# Fitting an antibody to a bacterial peptidase

This site on a peptidase from an Actinomycetes bacterium poses a mixed chemical problem. Nonpolar and aromatic side chains, which favor burial, lie among charged groups that need water or a polar partner. An antibody must accommodate both.

Target sequence: MVLHISAQFVAEIWDEAEAAHPDEACGVIAGAIGTDSPTRHIPMVNAAHSPTFYEFESGDLLRLYREFDDRDEEPVVIYHSHTSTEAHPSRTDIAYASEPGAHYVLVSTREEIASRSEFRSFRIIDGVVTEEEVVIT

Starting antibody variable domains: VH: EVQLVESGGGLVQPGGSLRLSCAASGFTFDLLLMNWVRQAPGKGLEWVSWIRGDGELTYYADSVKGRFTISRDNAKNSLSLQMNSLRDEDTAVYYCARVKFFFLQLYIDVWGQGTTVTVSS VL: DIQMTQSPSSVSASVGDRVTITCRASQGISRIVAWYQQKPGKAPKFLIYAASRLLSGVPSRFSGSGSGTDFTLTISSLQPEDFATYYCLQALEDPRTFGGGTKVEIK

This is the structural model for those sequences.
């Protein structure tokens, strides 16, 4: 499995992760339904205030779904950053993951700020994590 | 294989108490929010309660608030429902249920087989 | 609380029939709706999330649609194993609430 993602989106994710450090950044990249093509970046705020759990307020989620409906989109990439651990899905990320068609992208700001060395993409299917190639276009 | 197995159902008089248990296996129980859902005989499904993975946050339907207490023992992979001041309308099959994210929202994805509670004078 | 009104309460159908079940929310919930199938004496089975997204392993004869307040579950060609009760669930907010159910019976 391969993630094809624009250099622009990769740069945007890193900009967010670095600006948020030492806090975690998160977001979604939407694409047209069934295309597996990331086309619209949606930065998000994790309202759960938990190091291991994502939760969106119902009003925010309702607005996000309205945008997806209006544009016939779905989440293609679901991403977040780590600030002190490797760019790999946590135990909680794995436990909750149920979008086998989504690309789970992680970056880590634990190393030197400018290194940008840990940008990784994964599939999570029935609790099994498989890393995939990232092709920047 | 993910499994949820409820136990502790039985016959009890109005005003009585009963404690339900749910044994979980095949997943990382201590990380996931867990639920109780019930179904009265010949009726539809009613959500009863949930508890967050760390046990620090709970929620109850108004129909059971103050009478039922949800709890979990993460060392034993066990979910519990303490039911006090039972009423005839609490007669139901009680299901243990877990949630996962699908399309950015939590949905119930796995149900146990259920355990039957009968409240009868 | 959000109420989910499901109709019809039952439907008699033959193998091969197209069956349509509707669910109406008391307020706008976008497409944050699930559908469950329950056979007699069994626990519910998760079929559809986000109004239209089928779970892995669910036959393609099942489809879901709708957004806002009106939602539909369709079985395009009913099979013997599809005789069951079907429930919708709003998943937008607590308390999560189910529709009253639709029993699909053999004609």
């Amino acid at each position: 499995m391969v993630l094809h993602i624009s250099a622009q989106f990769v740069a945007e994710i890193w900009d967010e992760a670095e600006a948020a450090h030492p806090d975690e950044a998160c977001g979604v990249i939407a694409g047209a339904i069934g295309t597996d093509s990331p086309t619209r970046h949606i930065p998000m705020v994790n309202a759960a205030h938990s190091p291991t759990f994502y939760e969106f307020e119902s009003g925010d989620l309702l607005r996000l779904y309205r945008e997806f409906d209006d544009r016939d989109e779905e989440p293609v990439v679901i991403y977040h950053s780590h600030t002190s651990t490797e760019a790999h899905p946590s135990r909680t990320d794995i436990a909750y993951a149920s979008e086998p068609g989504a690309h789970y992208v992680l970056v880590s700001t634990r190393e030197e700020i400018a290194s940008r060395s840990e940008f990784r993409s994964f599939r999570i299917i029935d609790g099994v994590v498989t890393e995939e190639e990232v092709v920047i276009t | 294989e993910v499994q949820l197995v409820e136990s502790g159902g039985g016959l009890v008089q109005p005003g009585g108490s009963l404690r339900l248990s749910c044994a979980a296996s095949g997943f990382t129980f201590d990380l996931l929010l867990m639920n109780w859902v019930r179904q009265a005989p010949g009726k539809g499904l009613e959500w009863v309660s949930w508890i967050r993975g760390d046990g620090e946050l709970t929620y109850y339907a108004d129909s059971v608030k103050g009478r039922f207490t949800i709890s979990r023992d993460n060392a034993k992979n066990s979910l519990s429902l303490q039911m006090n001041s039972l009423r005839d309308e609490d007669t139901a099959v009680y299901y243990c249920a877990r949630v996962k994210f699908f399309f950015l929202q939590l949905y119930i994805d796995v149900w146990g087989q259920g355990t039957t509670v009968t409240v009868s004078s | 609380d959000i109420q989910m009104t499901q109709s019809p309460s039952s439907v008699s159908a033959s193998v091969g029939d197209r069956v349509t079940i509707t669910c109406r929310a008391s307020q706008g919930i976008s497409r944050i709706v699930a559908w469950y199938q329950q056979k007699p004496g069994k626990a519910p089975k998760f079929l559809i999330y986000a109004a239209s997204r089928l779970l892995s392993g669910v036959p393609s004869r099942f489809s879901g649609s709708g957004s806002g307040t009106d939602f539909t579950l369709t079985i395009s060609s009913l099979q013997p194993e599809d005789f069951a009760t079907y429930y919708c669930l709003q998943a937008l907010e607590d308390p999560r609430t189910f529709g009253g159910g639709t029993k699909v019976e053999i004609k």

All structures here, and all judgments about binding, come from computation rather than measurement. Numbering is sequential along each chain. Antibody residues are marked heavy or light, and the rest belong to the target. Each trial mutates the running best, initially the starting design.

## Trial 1: heavy leucine 104 to valine

Heavy Leu104, in the CDR-H3 loop, nestles among the target's Val28, Phe56, Leu64 and Ile78. Shortening it to valine is likely a setback, so leucine stays. The variant yields no reliable structure, which leaves the cause uncertain, but valine may be too short to reach this nonpolar pocket.

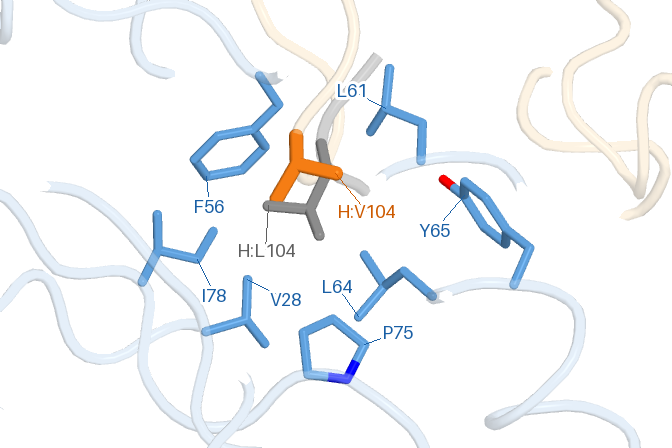
Heavy leucine 104 (gray) to valine (orange), with target residues in blue, including Val28, Phe56, Leu64 and Ile78. These views use one predicted model apiece and draw its polar contacts as dashes; the text goes by what most predictions agree on, which may be fewer bonds.

## Trial 2: light arginine 53 to asparagine

Light Arg53, in CDR-L2, forms salt bridges with Glu74 and Glu99. Our model estimates that asparagine leaves binding about the same, and the mutation is not kept. The neutral side chain finds no lasting partner. Perhaps the bridges barely repay the cost of drawing charges away from water.

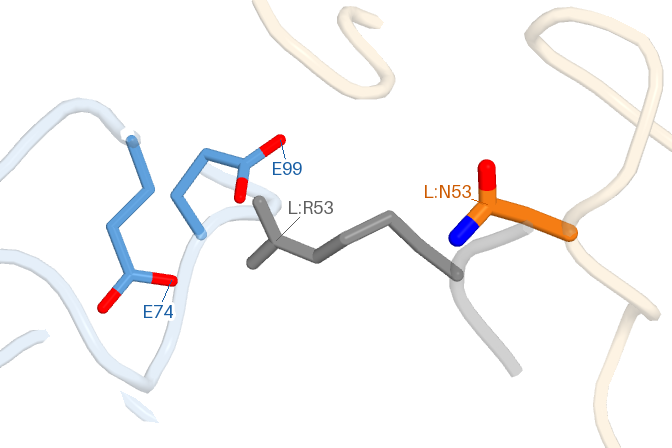
Light arginine 53 to asparagine, with target Glu74 and Glu99.

## Trial 3: heavy glutamine 105 to arginine

Heavy Gln105, in CDR-H3, rests against Leu61 on a target helix. Next to the running best, the arginine variant is predicted to bind about equally well, so it is set aside. Arginine also meets Leu61, whose hydrocarbon side chain presumably gains nothing from a nearby charge.

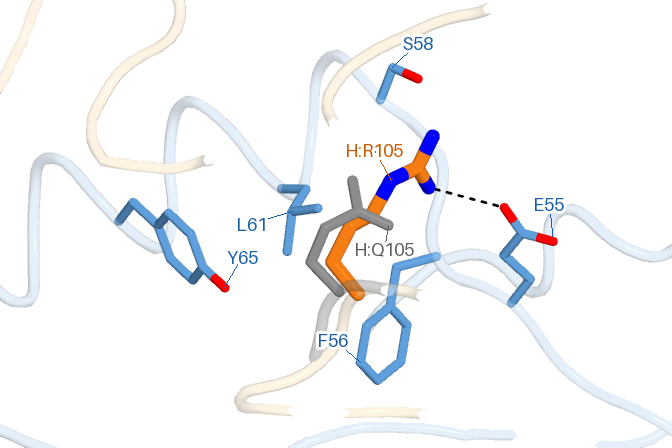
Heavy glutamine 105 to arginine, with target Glu55, Phe56, Ser58, Leu61 and Tyr65.

## Trial 4: light leucine 92 to tryptophan

Light Leu92, in CDR-L3, lies against Ser58 and Leu62 on that same helix. Predicted affinity for the tryptophan variant goes down, and leucine remains. The complex cannot be modelled with confidence, so crowding by the large indole ring is only a possible explanation.

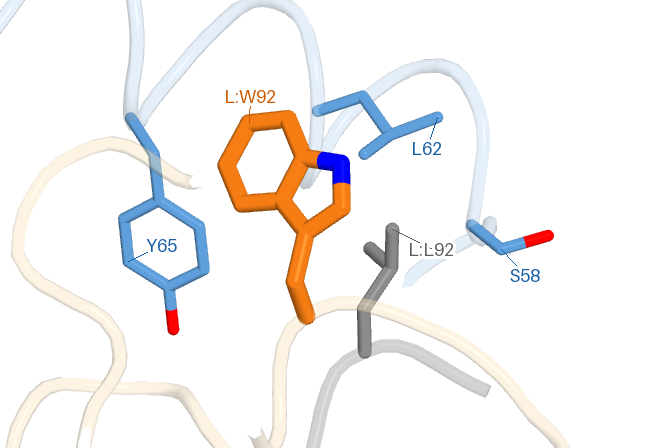
Light leucine 92 to tryptophan, with target Ser58, Leu62 and Tyr65.

## Trial 5: heavy leucine 33 to proline

Heavy Leu33, in CDR-H1, hydrogen-bonds through its backbone to Tyr96. Proline is likely a wash and is not adopted. Lacking an amide hydrogen, it only grazes Tyr96. Heavy Leu32 also loses its packing against Ala95, heavy Lys100 its packing against Tyr96, and heavy Phe101 its backbone bond to Tyr96. These losses leave the neutral outcome unexplained.

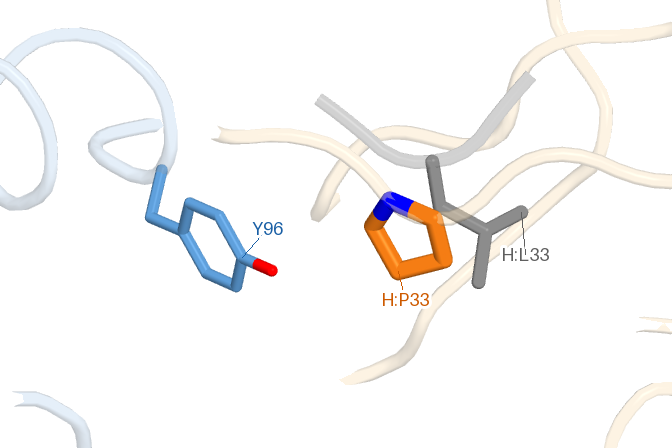
Heavy leucine 33 to proline, with target Tyr96.

## Trial 6: heavy leucine 31 to valine

Heavy Leu31, in CDR-H1, touches Arg91, Thr92 and Ala95 on a second target helix, and its backbone hydrogen-bonds to Tyr96. Our model estimates that valine greatly boosts binding, and this variant becomes the running best. Valine contacts only Thr92, so added contact cannot explain the gain. A compact side chain may let the loop settle against the helix with less strain.

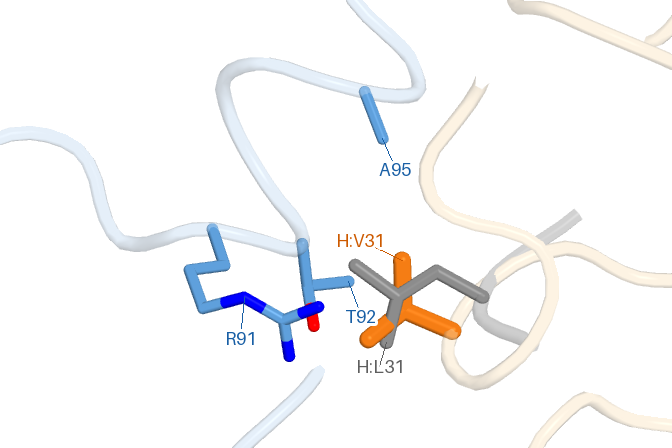
Heavy leucine 31 to valine, with target Arg91, Thr92 and Ala95.

## Trial 7: heavy phenylalanine 103 to isoleucine

Heavy Phe103, in CDR-H3, presses against Tyr65, Phe68 and Pro75, while its backbone hydrogen-bonds to Tyr65 and Glu99. The isoleucine variant is expected to bind about as well as the running best, which stands. Isoleucine preserves these contacts, although light Arg53 loses its bridge to Glu99. An aromatic ring appears unnecessary for this packing.

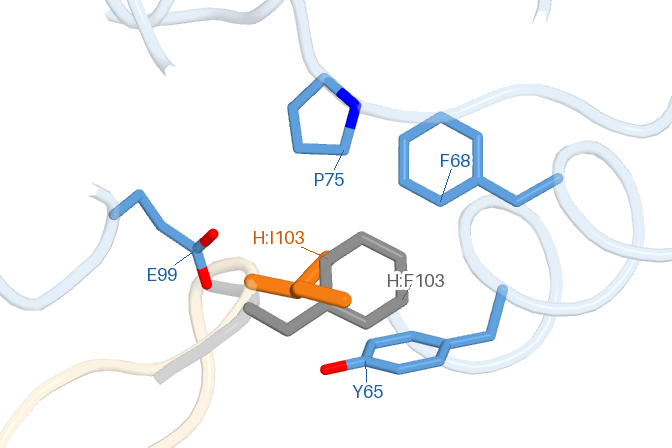
Heavy phenylalanine 103 to isoleucine, with target Tyr65, Phe68, Pro75 and Glu99.

## Trial 8: light leucine 92 to tryptophan

With heavy Val31 now present, light Leu92 still touches Ser58 and Leu62. Predicted affinity for the tryptophan variant falls, and it is dropped. Tryptophan keeps Leu62 but gives up Ser58, and heavy Gln105 parts from Leu61. The bulky ring may disturb how both chains sit along the helix.

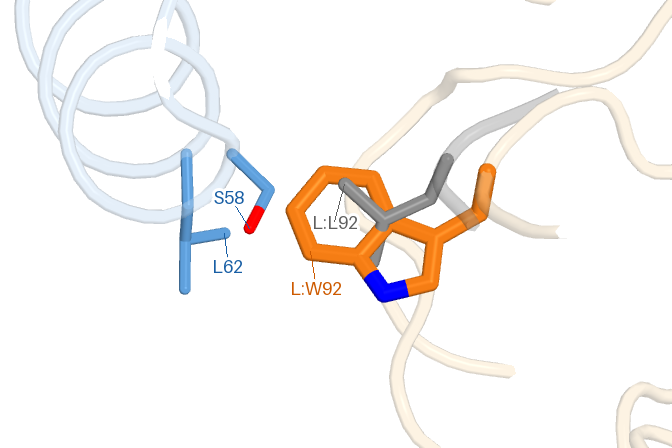
Light leucine 92 to tryptophan, with target Ser58 and Leu62.

## Trial 9: light arginine 53 to methionine

In the running best, light Arg53 pairs with Glu99. Methionine likely makes little difference to binding, so arginine stays. Like asparagine, methionine makes no persistent target contact. Since polar and nonpolar replacements fare alike, this positive charge seems dispensable.

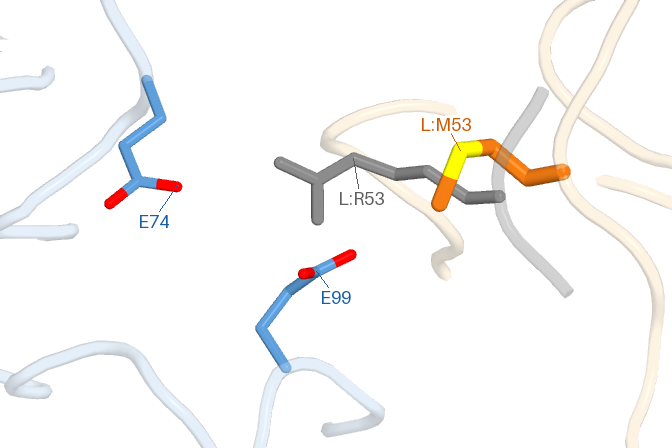
Light arginine 53 to methionine, with target Glu74 and Glu99.

## Trial 10: light leucine 92 to histidine

Light Leu92, against Ser58 and Leu62, now becomes histidine. Our model estimates that this diminishes binding, and leucine is retained. Histidine touches only Leu62. Light Ser30 gains contact with Leu62, but heavy Gln105 loses Leu61 and light Arg53 loses Glu99. The resemblance to tryptophan suggests that flat, rigid rings fit here less well than leucine's branched chain.

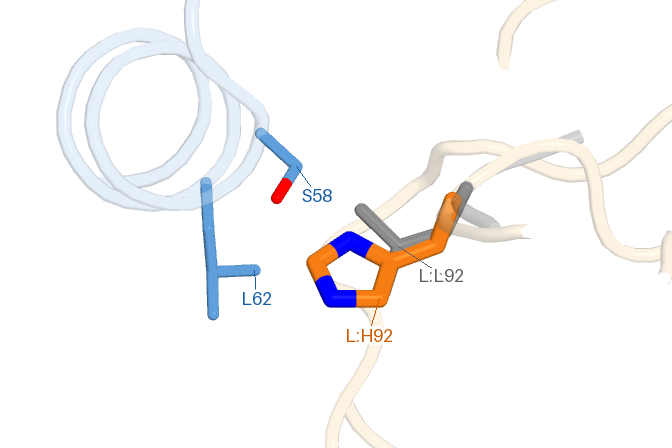
Light leucine 92 to histidine, with target Ser58 and Leu62.

## Trial 11: heavy glutamine 105 to valine

Heavy Gln105, which leans on Leu61, becomes valine. Next to the running best, this variant is predicted to bind better, and it takes over. Valine touches both Leu61 and Tyr65. Light Ser30 gains a hydrogen bond to Asp69, while heavy Leu104 loses Leu64 and light Arg53 loses Glu99. A small nonpolar side chain probably suits this greasy helix face better than glutamine or arginine.

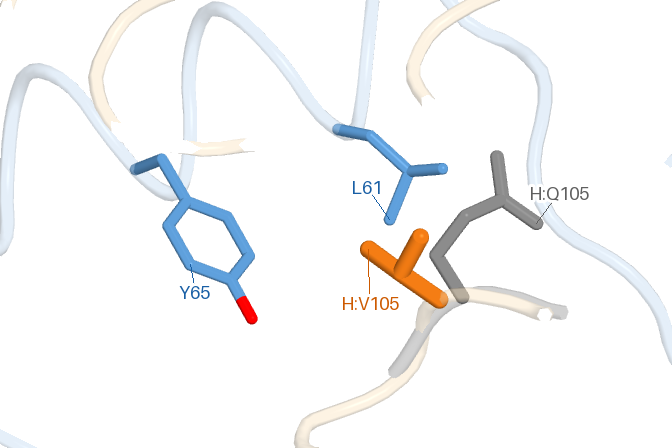
Heavy glutamine 105 to valine, with target Leu61 and Tyr65.

## Trial 12: heavy threonine 28 to serine

Heavy Thr28, in CDR-H1, only brushes Arg91 and Ala95. Serine is likely a wash and is not carried forward. Its contact is equally faint, and light Ser30 loses its bond to Asp69. At the rim of the interface, threonine's extra methyl group probably matters little.

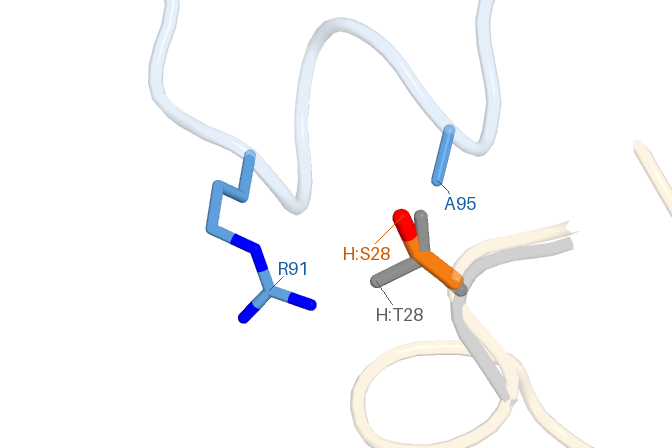
Heavy threonine 28 to serine, with target Arg91 and Ala95.

## Trial 13: light glutamate 93 to aspartate

Light Glu93, in CDR-L3, makes glancing contact with Ser58. Our model estimates that aspartate leaves binding essentially unchanged, so glutamate stays. The shorter acid sits against Ser58 and hydrogen-bonds to it. That bond may simply replace one with water, for little net benefit.

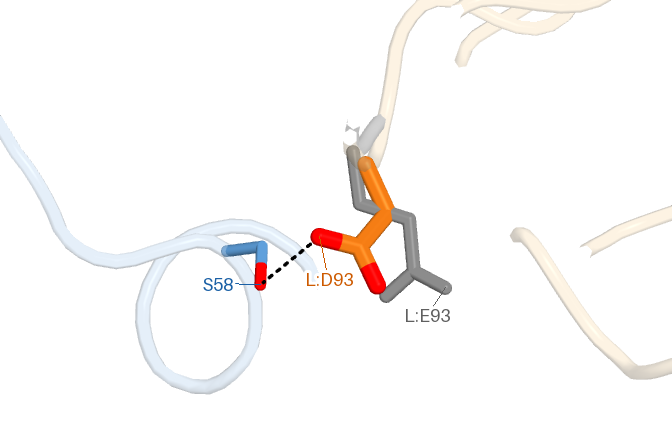
Light glutamate 93 to aspartate, with target Ser58.

## Trial 14: light arginine 31 to serine

Light Arg31, in CDR-L1, lies along Tyr65 and forms a salt bridge with Asp69. The serine variant is expected to bind about as well as the running best and is not kept. Serine scarcely reaches either residue. Arginine's contacts may be offset by the cost of immobilizing its long, well-hydrated side chain.

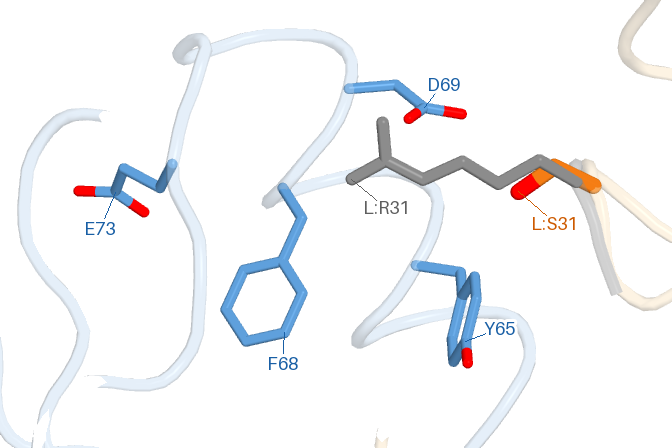
Light arginine 31 to serine, with target Tyr65, Phe68, Asp69 and Glu73.

## Trial 15: light tyrosine 49 to lysine

Light Tyr49, a framework residue, hydrogen-bonds to Glu99. Predicted affinity for the lysine variant goes down, so tyrosine remains. Despite its complementary charge, lysine finds no stable partner on the target. Light Ile32 loses Leu61, although heavy Lys100 gains a hydrogen bond to the Ala95 backbone and heavy Phe102 meets Glu99. Tyrosine's rigid ring may position its hydroxyl and support neighboring loops as flexible lysine cannot.

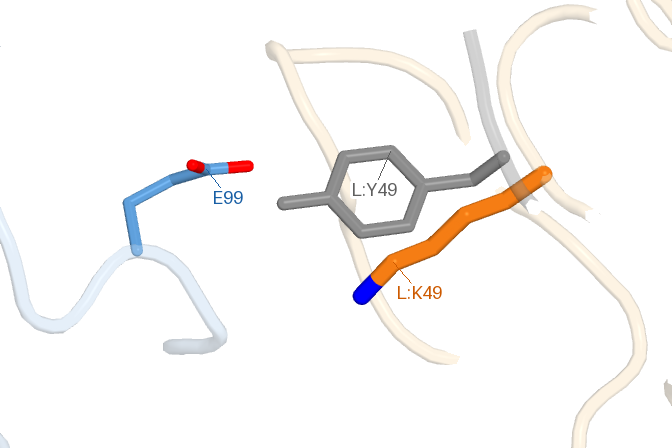
Light tyrosine 49 to lysine, with target Glu99.

## Trial 16: heavy phenylalanine 103 to isoleucine

Heavy Phe103 now touches Tyr65, Pro75 and Glu99, with backbone hydrogen bonds to Tyr65 and Glu99. Isoleucine is likely an improvement and joins the running best. It keeps those bonds and the packing against Tyr65 and Pro75. Heavy Arg52 and heavy Asp54 gain contact with Phe53, and heavy Phe101 with Phe56, while heavy Leu104 loses Ile78 and light Ser30 loses Asp69.

The only sequence difference from trial 7, where this mutation is neutral, is heavy Val105. Together, the two smaller side chains may let the heavy chain settle differently.

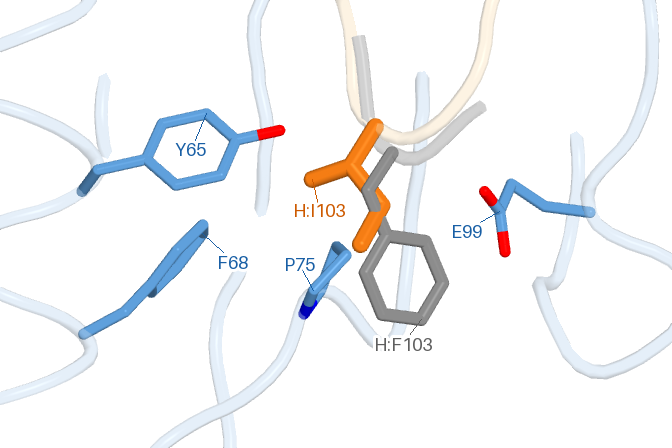
Heavy phenylalanine 103 to isoleucine, with target Tyr65, Phe68, Pro75 and Glu99.

## What this target wants from a binder

The best design overall combines three heavy-chain mutations: leucine 31 to valine, glutamine 105 to valine and phenylalanine 103 to isoleucine. It is predicted to bind far better than the start, and its interface is modelled with confidence.

Final sequences: VH: EVQLVESGGGLVQPGGSLRLSCAASGFTFDVLLMNWVRQAPGKGLEWVSWIRGDGELTYYADSVKGRFTISRDNAKNSLSLQMNSLRDEDTAVYYCARVKFFILVLYIDVWGQGTTVTVSS VL: DIQMTQSPSSVSASVGDRVTITCRASQGISRIVAWYQQKPGKAPKFLIYAASRLLSGVPSRFSGSGSGTDFTLTISSLQPEDFATYYCLQALEDPRTFGGGTKVEIK

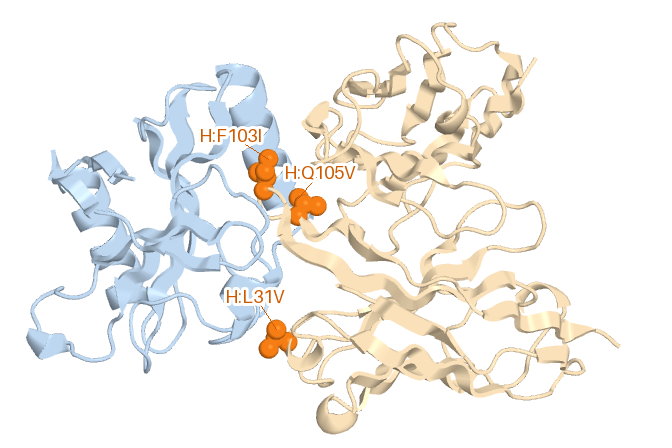
The whole final complex, with the target pale blue, the antibody pale orange and the side chains that differ from the start as orange spheres.

The predictions favor a nonpolar CDR-H3 with closely fitted side chains: leucine at heavy 104 reaching Val28, Met44 and Phe56, valine at heavy 105 against Leu61 and Tyr65, and, alongside that valine, isoleucine at heavy 103. Backbone hydrogen bonds from heavy Val31, heavy Leu33 and heavy Phe101 converge on Tyr96, although the one from heavy Leu33 appears dispensable.

Around this core, they favor compact valine at heavy 31 against Thr92, leucine at light 92 against Ser58 and Leu62, and tyrosine at light 49 bonding to Glu99. They disfavor shortening heavy 104 to valine, placing tryptophan or histidine at light 92, and putting lysine at light 49. The salt bridges from light Arg31 and light Arg53 can each be removed at little predicted cost, which suggests that nonpolar fit matters more here than charge pairing.